# Side-chain swaps in an antibody Fv modelled against the e9imm peptide

## The covered surface

The binder covered a patch of the Streptomyces e9imm peptide where a helix ended in adjacent phenylalanine and tryptophan residues and ran into a proline-containing loop. Acidic side chains bordered this aromatic centre. All structures and binding outcomes described here were estimated by computation, and none was measured.

Target sequence: MMTRGTAVAMVQKIMDGGCADDAEADGLLEALDRGLACPSGYICDLIFWPEGREPTAAEVVEQALTYKHLALRGSGRPVSG

Starting antibody Fv: VH: EVQLVESGGGLVQPGGSLRLSCAASGFTVSDAYMHWVRQAPGKGLEWVGLITPKYRKRIYDPKFQDRATISADNSKNTAYLQMNSLRAEDTAVYYCARLENGYLGYWGQGTLVTVSS VL: DIQMTQSPSSLSASVGDRVTITCRASRDVAKRLNWYQQKPGKAPKVLIYYADRLVEGVPSRFSGSGSGTDYTLTISSLQPEDFATYYCLQSSHGTATFGQGTKVEIK

Residues were numbered sequentially along each chain, without an antibody numbering scheme. In the starting model, target Trp49 lay in a pocket formed by both variable domains. Heavy-chain CDR2 covered target Phe48, while light-chain CDR1 and CDR3 met target Asp45. Each candidate carried one swap and was compared with the working design, the best sequence found up to that point.

## Heavy-chain CDR1 and CDR2, and light-chain CDR3

The first candidate carried heavy-chain T28S, at a CDR1 threonine that made no steady contact with the target. The swap was predicted to tighten the binder's grip, and the candidate became the working design. Ser28 made no steady contact either, so the interface offered no direct explanation for the gain.

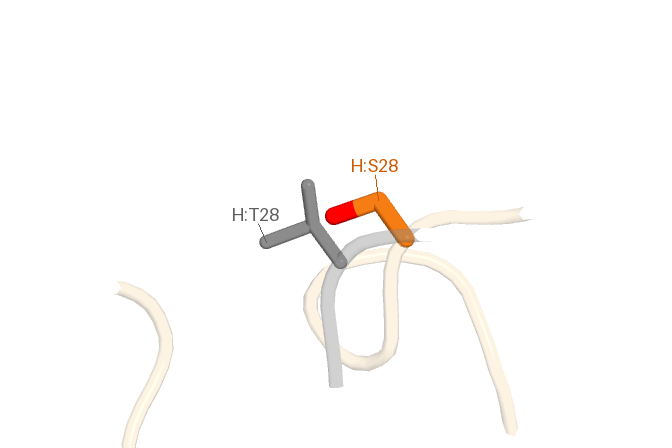
Heavy-chain T28S, with the old side chain gray and the new one orange; target residues, blue in the close-ups, are too distant to be drawn here. Throughout, dashed lines are the polar contacts of just the one model drawn; the discussion ignores those that don't recur across predictions.

Heavy-chain P53N replaced a CDR2 proline that rested against target Glu54. It was computed to reduce affinity greatly and was discarded. The variant could not be placed on the target with confidence, so no new contacts could be assigned. Proline restricts the backbone, and its removal may have disturbed the shape of a loop that supplied much of the interface.

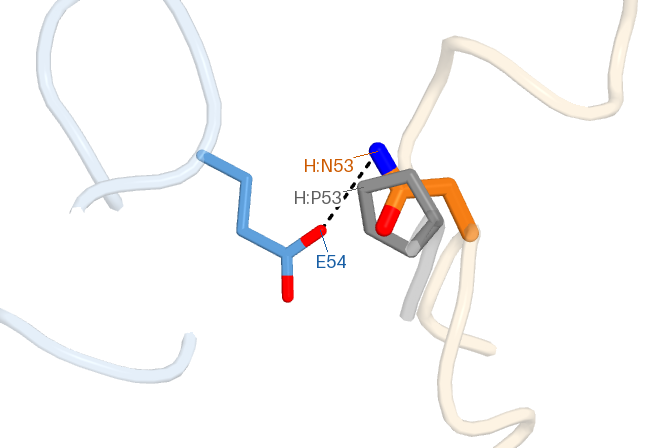
Heavy-chain P53N, shown with target Glu54.

Light-chain G94R put a long, charged side chain on a CDR3 glycine whose backbone hydrogen-bonded to target Trp49. Predicted recognition of the target was poorer, and glycine was retained. Arg94 formed salt bridges with target Asp22 and Asp26 and lay against Leu29 and Cys44, but the backbone bond to Trp49 was gone. The new charge pairs apparently could not make up for the close backbone approach that glycine allowed.

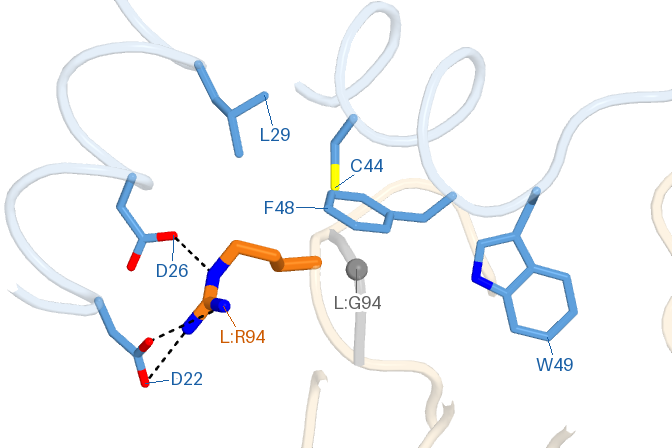
Light-chain G94R, shown with target Asp22, Asp26, Leu29, Cys44, Phe48 and Trp49.

Heavy-chain Y55V shortened a CDR2 residue that lay across target Met15 and Asp16. The swap was expected to weaken the complex and was not kept. Valine still reached both residues, but neighbouring heavy-chain Lys54 lost its backbone hydrogen bond to target Glu54. The broad tyrosine ring probably supported the seating of the loop better than a small branched side chain.

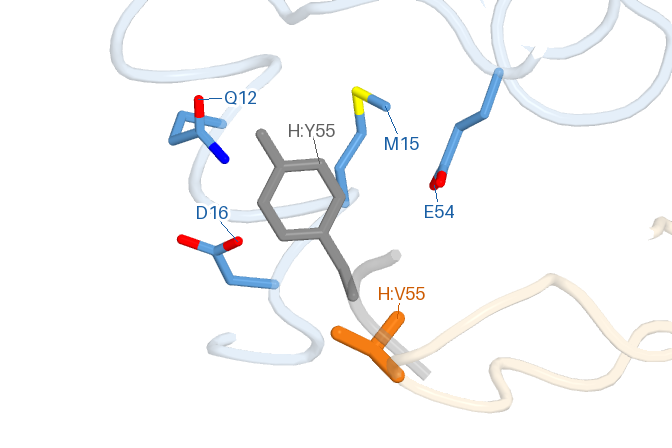
Heavy-chain Y55V, shown with target Gln12, Met15, Asp16 and Glu54.

Heavy-chain K54N altered the lysine whose backbone bonded to target Glu54. The modelled grip stayed about as it was, and the working design did not change. Asn54 had no steady target contact, and heavy-chain Tyr55 left target Met15 and Asp16. However, heavy-chain Arg56 gained salt bridges to target Asp16 and Glu54, and light-chain Arg27 hydrogen-bonded to target Ser40. These gains may have offset the losses.

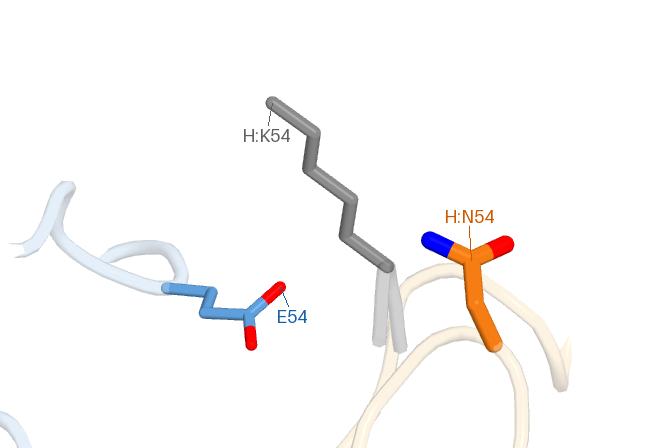
Heavy-chain K54N, shown with target Glu54.

## The tryptophan pocket and its rim

Light-chain S91A removed the hydroxyl from a CDR3 serine that lined the pocket for target Trp49. It was predicted to be affinity-neutral and was not adopted. Alanine touched the tryptophan as serine had. Light-chain Gly94 gained a backbone hydrogen bond to target Asp45, while light-chain Leu89 lost contact with Trp49. The hydroxyl therefore seemed dispensable.

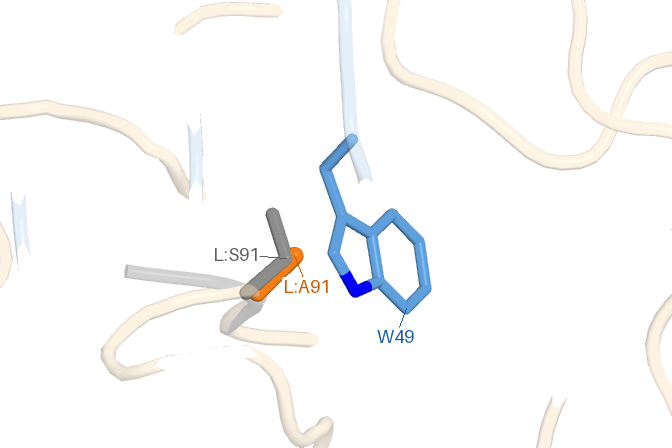
Light-chain S91A, shown with target Trp49 and with the old binder laid onto the new pose.

Heavy-chain L50I changed the branching of a CDR2 leucine that only grazed target Phe48 and Trp49. Computed recognition was far poorer, and leucine stayed. Isoleucine brushed Phe48 alone, although heavy-chain Lys57 gained a salt bridge to target Asp22. These small contact changes did not account for so large a loss. Branching next to the backbone may have fitted badly at the base of the loop.

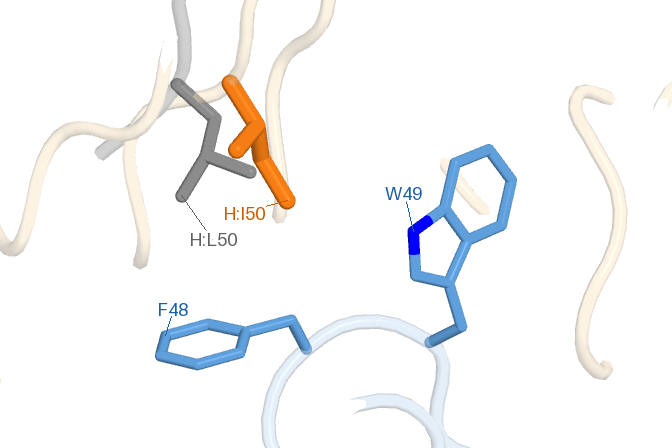
Heavy-chain L50I, shown with target Phe48 and Trp49.

Light-chain A30L enlarged a CDR1 alanine that made only glancing contact with target Ser40. The swap was expected to strengthen the complex, and it joined heavy-chain T28S in the working design. Leu30 settled against target Pro39 and Tyr42. Light-chain Arg32 gained a hydrogen bond to the backbone of target Trp49, and light-chain Ser92 gained one to target Asp45. At Trp49, heavy-chain Leu50 moved into contact as light-chain Leu89 moved out. The benefit may thus have come partly from better seating of the surrounding residues.

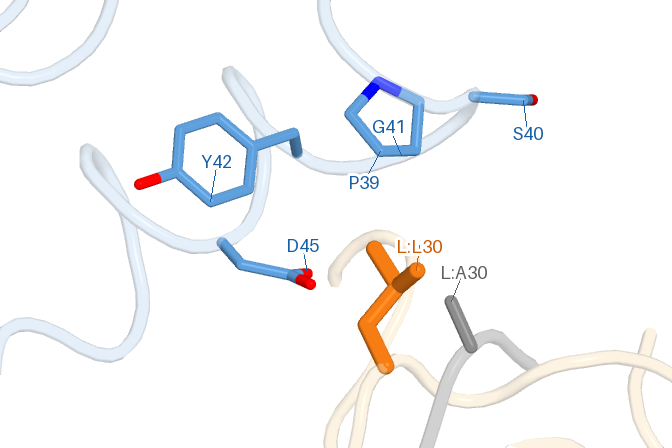
Light-chain A30L, shown with target Pro39, Ser40, Gly41, Tyr42 and Asp45.

Heavy-chain H35V replaced a CDR1 histidine that pressed against target Trp49. The predicted grip loosened, and the candidate was dropped. Valine made no steady target contact, and heavy-chain Leu104 also lost touch with the tryptophan. The shorter side chain probably left a gap in the pocket wall, for which greater hydrophobicity was no substitute.

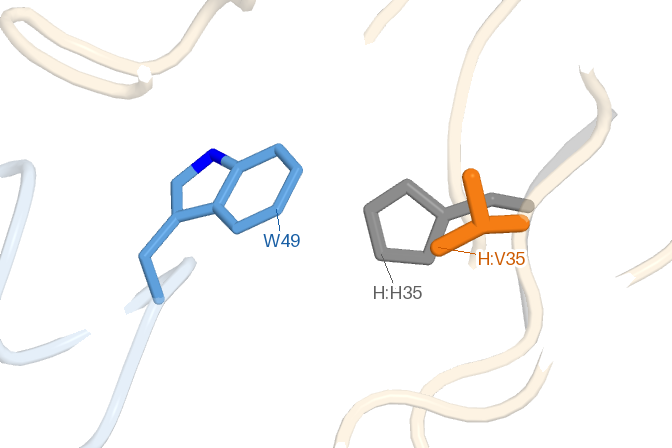
Heavy-chain H35V, shown with target Trp49.

Heavy-chain N101L made a hydrophobic residue of a CDR3 asparagine that skimmed target Pro50 and Glu51. It was modelled as affinity-neutral, and asparagine remained. Leucine touched the same residues just as lightly, suggesting that the position was too peripheral for its polarity to matter much.

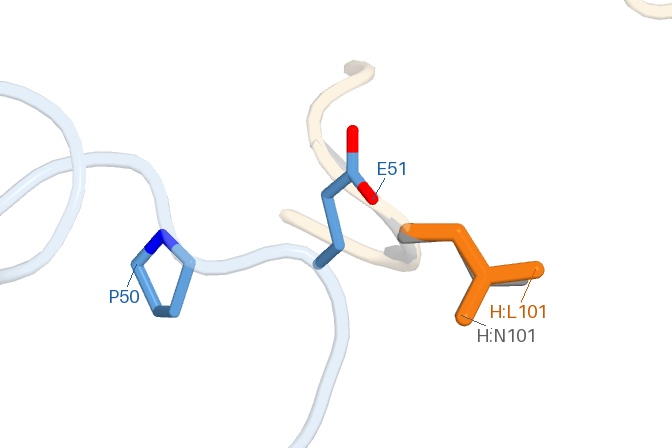
Heavy-chain N101L, shown with target Pro50 and Glu51.

Light-chain L30H placed a polar ring where leucine met target Pro39 and Tyr42. Predicted recognition was poorer, so leucine was kept. Histidine held on to Pro39 and hydrogen-bonded to the backbone of target Ser40, but it no longer reached Tyr42. Light-chain Arg32 lost its bond to the Trp49 backbone, and light-chain Leu89 again replaced heavy-chain Leu50 against that tryptophan. Histidine's polar interaction may have favoured a less effective seating, undoing part of the rearrangement seen with A30L.

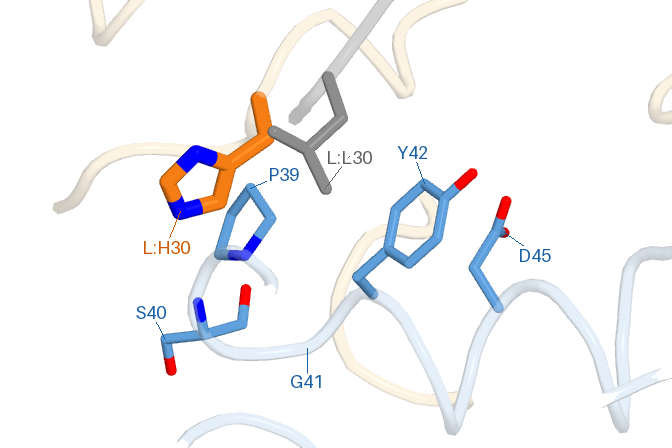
Light-chain L30H, shown with target Pro39, Ser40, Gly41, Tyr42 and Asp45.

## The phenylalanine face and the interface edges

Heavy-chain T52V exchanged a hydroxyl for a methyl group on a CDR2 residue that lay against target Phe48. The swap was expected to strengthen the complex greatly and was carried into the working design. Valine kept the Phe48 contact, heavy-chain Tyr55 came to rest on target Ile47 and Phe48, and heavy-chain Lys54 formed a salt bridge with target Glu54. Heavy-chain Tyr33 and Pro53 lost contact with Glu54, as did heavy-chain Leu50 with target Trp49. Valine is nearly the same shape as threonine, so the likely advantage was a fully nonpolar surface against the phenyl ring, around which the loop could repack.

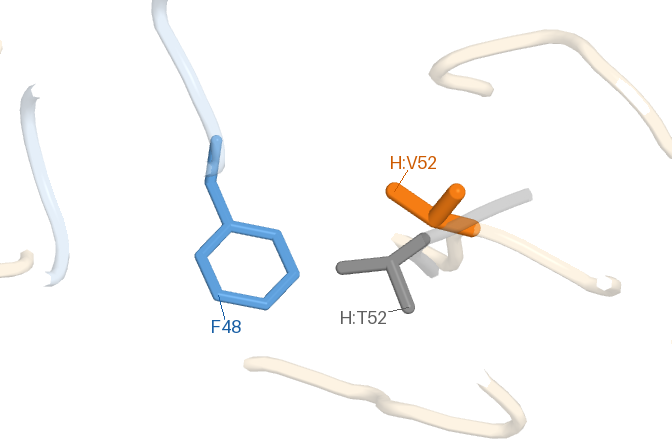
Heavy-chain T52V, shown with target Phe48 and with the old binder laid onto the new pose.

Light-chain Y50T removed a CDR2 aromatic ring that leaned on target Glu51. The computed grip was essentially unchanged, and the swap was not taken forward. Threonine hydrogen-bonded to the same glutamate, apparently an even trade for the lost packing.

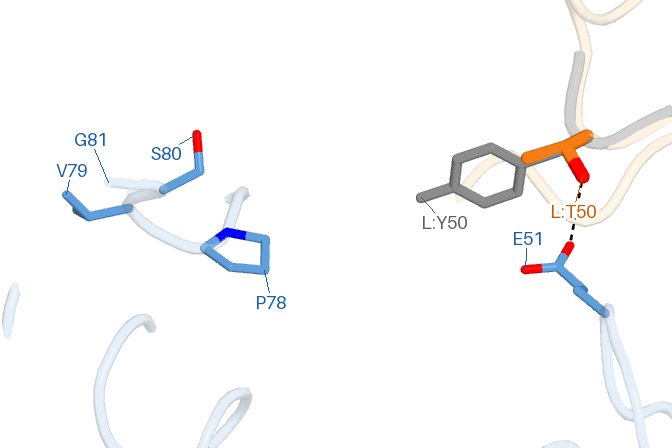
Light-chain Y50T, shown with target Glu51, Pro78, Val79, Ser80 and Gly81.

Heavy-chain R56K replaced a CDR2 arginine that lay against target Gly17 and hydrogen-bonded to its backbone. It was predicted to be affinity-neutral, and arginine stayed. Lysine kept the packing without the hydrogen bond, which implied that the bond contributed little.

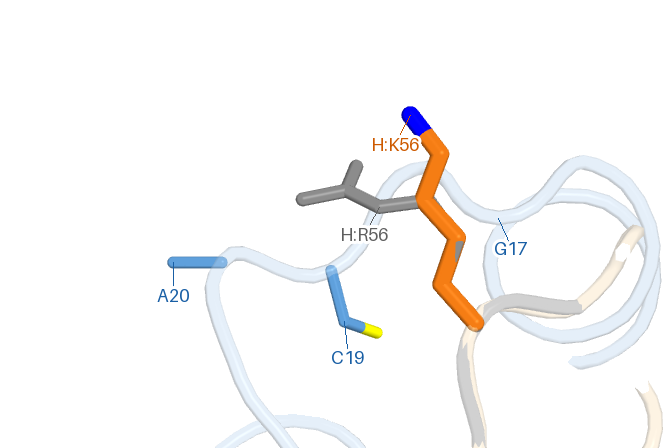
Heavy-chain R56K, shown with target Gly17, Cys19 and Ala20.

Light-chain L30V shortened the CDR1 leucine, which by then rested only on target Tyr42. Modelled recognition was intact, and the working design was left alone. Valine made no steady target contact. At least with heavy-chain Val52 present, direct packing on Tyr42 appeared unnecessary.

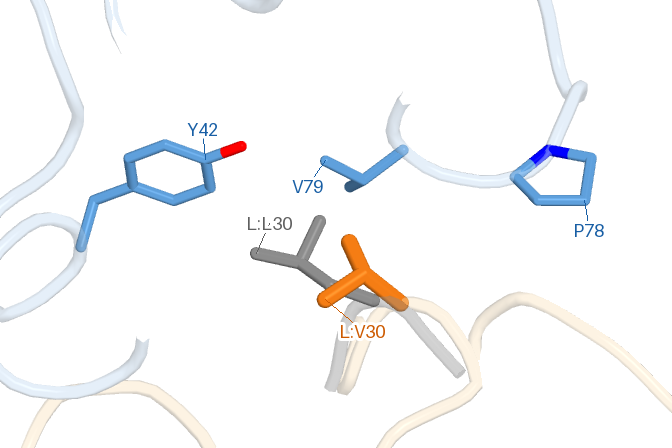
Light-chain L30V, shown with target Tyr42, Pro78 and Val79.

Heavy-chain N101V altered the CDR3 asparagine that lightly brushed the target loop from Pro50 to Arg53. The swap was expected to leave the strength of the complex about the same and was not adopted. Valine lay against target Gly52, and light-chain Arg32 gained packing and a salt bridge with target Glu51. These contacts may have been too exposed to add much, in keeping with the earlier tolerance of leucine here.

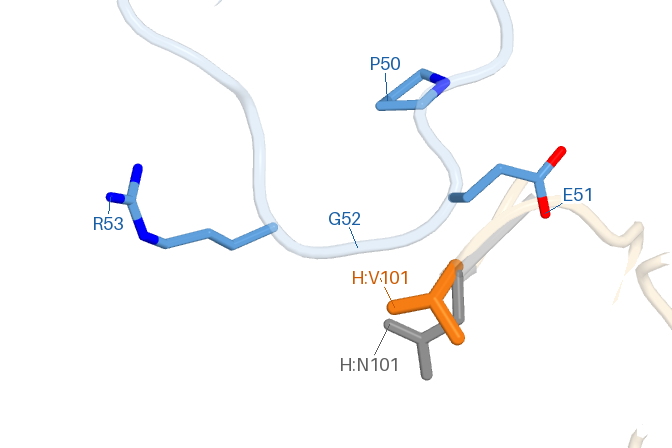
Heavy-chain N101V, shown with target Pro50, Glu51, Gly52 and Arg53.

Heavy-chain R56Q removed the charge from the residue that touched target Gly17 and bonded to its backbone. The predicted grip held about steady, and arginine again remained. Like lysine, glutamine touched Gly17 without the hydrogen bond. The position therefore did not seem to need a positive charge.

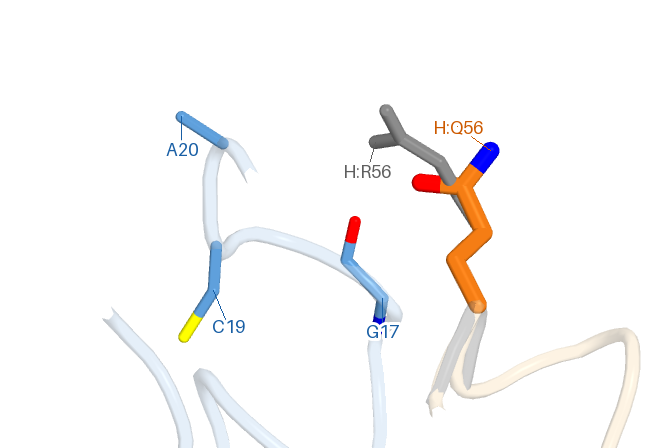
Heavy-chain R56Q, shown with target Gly17, Cys19 and Ala20.

Light-chain L30Y put a large aromatic residue in place of the leucine beside target Tyr42. It was computed to be affinity-neutral and was not kept. The tyrosine lay on target Pro39 instead. Since valine had also been tolerated, size alone was unlikely to explain the penalty for histidine, although that swap had been made before heavy-chain T52V.

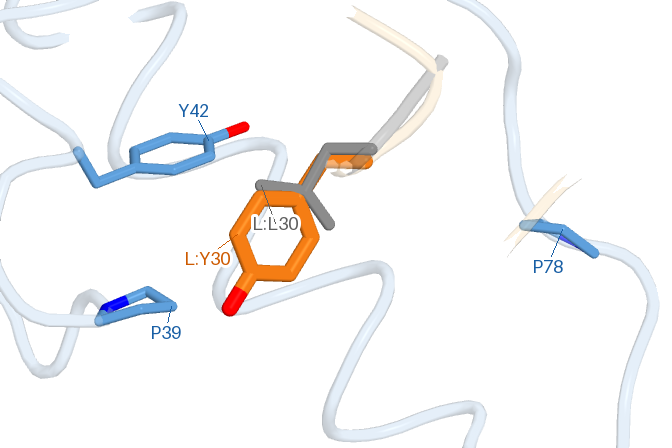
Light-chain L30Y, shown with target Pro39, Tyr42 and Pro78.

## The overall interface

The best design carried heavy-chain T28S + T52V and light-chain A30L. It was predicted to bind far better than the starting Fv, and its interface was modelled with confidence.

Best design: VH: EVQLVESGGGLVQPGGSLRLSCAASGFSVSDAYMHWVRQAPGKGLEWVGLIVPKYRKRIYDPKFQDRATISADNSKNTAYLQMNSLRAEDTAVYYCARLENGYLGYWGQGTLVTVSS VL: DIQMTQSPSSLSASVGDRVTITCRASRDVLKRLNWYQQKPGKAPKVLIYYADRLVEGVPSRFSGSGSGTDYTLTISSLQPEDFATYYCLQSSHGTATFGQGTKVEIK

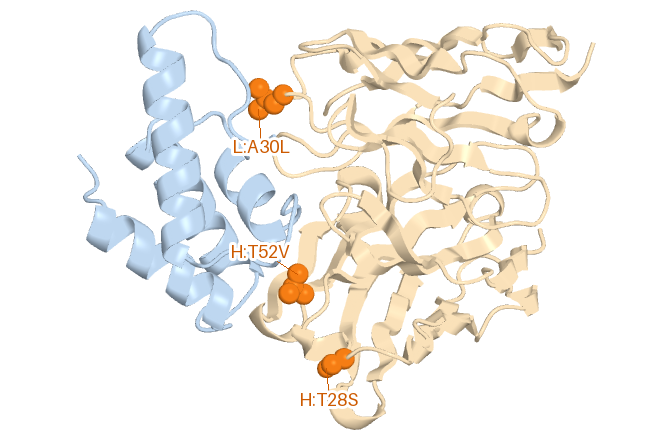
The whole final complex, with the target pale blue, the binder pale orange and the side chains that differ from the start shown as orange spheres.

The predictions favoured close enclosure of target Phe48 and Trp49. Phe48 was covered by heavy-chain Tyr33, Leu50, Val52, Tyr55 and Ile59, with a preference for nonpolar valine at position 52, leucine over isoleucine at 50 and an aromatic ring over valine at 55. Trp49 was held by heavy-chain His35, Leu99 and Leu104 and light-chain Leu89, Ser91 and Ala96. Histidine was preferred to a shorter side chain at heavy-chain 35, while either serine or alanine served at light-chain 91.

Backbone geometry also appeared to matter. The models favoured keeping heavy-chain Pro53 and light-chain Gly94, the latter bonding through its backbone to target Asp45 in the best design. Heavy-chain Gly102 made a backbone bond to target Pro50 but was never varied. At light-chain 30, leucine was preferred to alanine and histidine, and valine or tyrosine later did about as well. Serine was favoured at heavy-chain 28 for no evident reason.

The acidic border was met by heavy-chain Lys54, Lys57 and Arg58, yet added salt bridges did not reliably improve predicted binding. Heavy-chain 56 and 101 and light-chain 50 tolerated the swaps tried. Overall, the predictions favoured snug, largely nonpolar packing around the two aromatic residues, and disfavoured opening the tryptophan pocket, changing the branching at heavy-chain 50, or giving up the loop proline or glycine.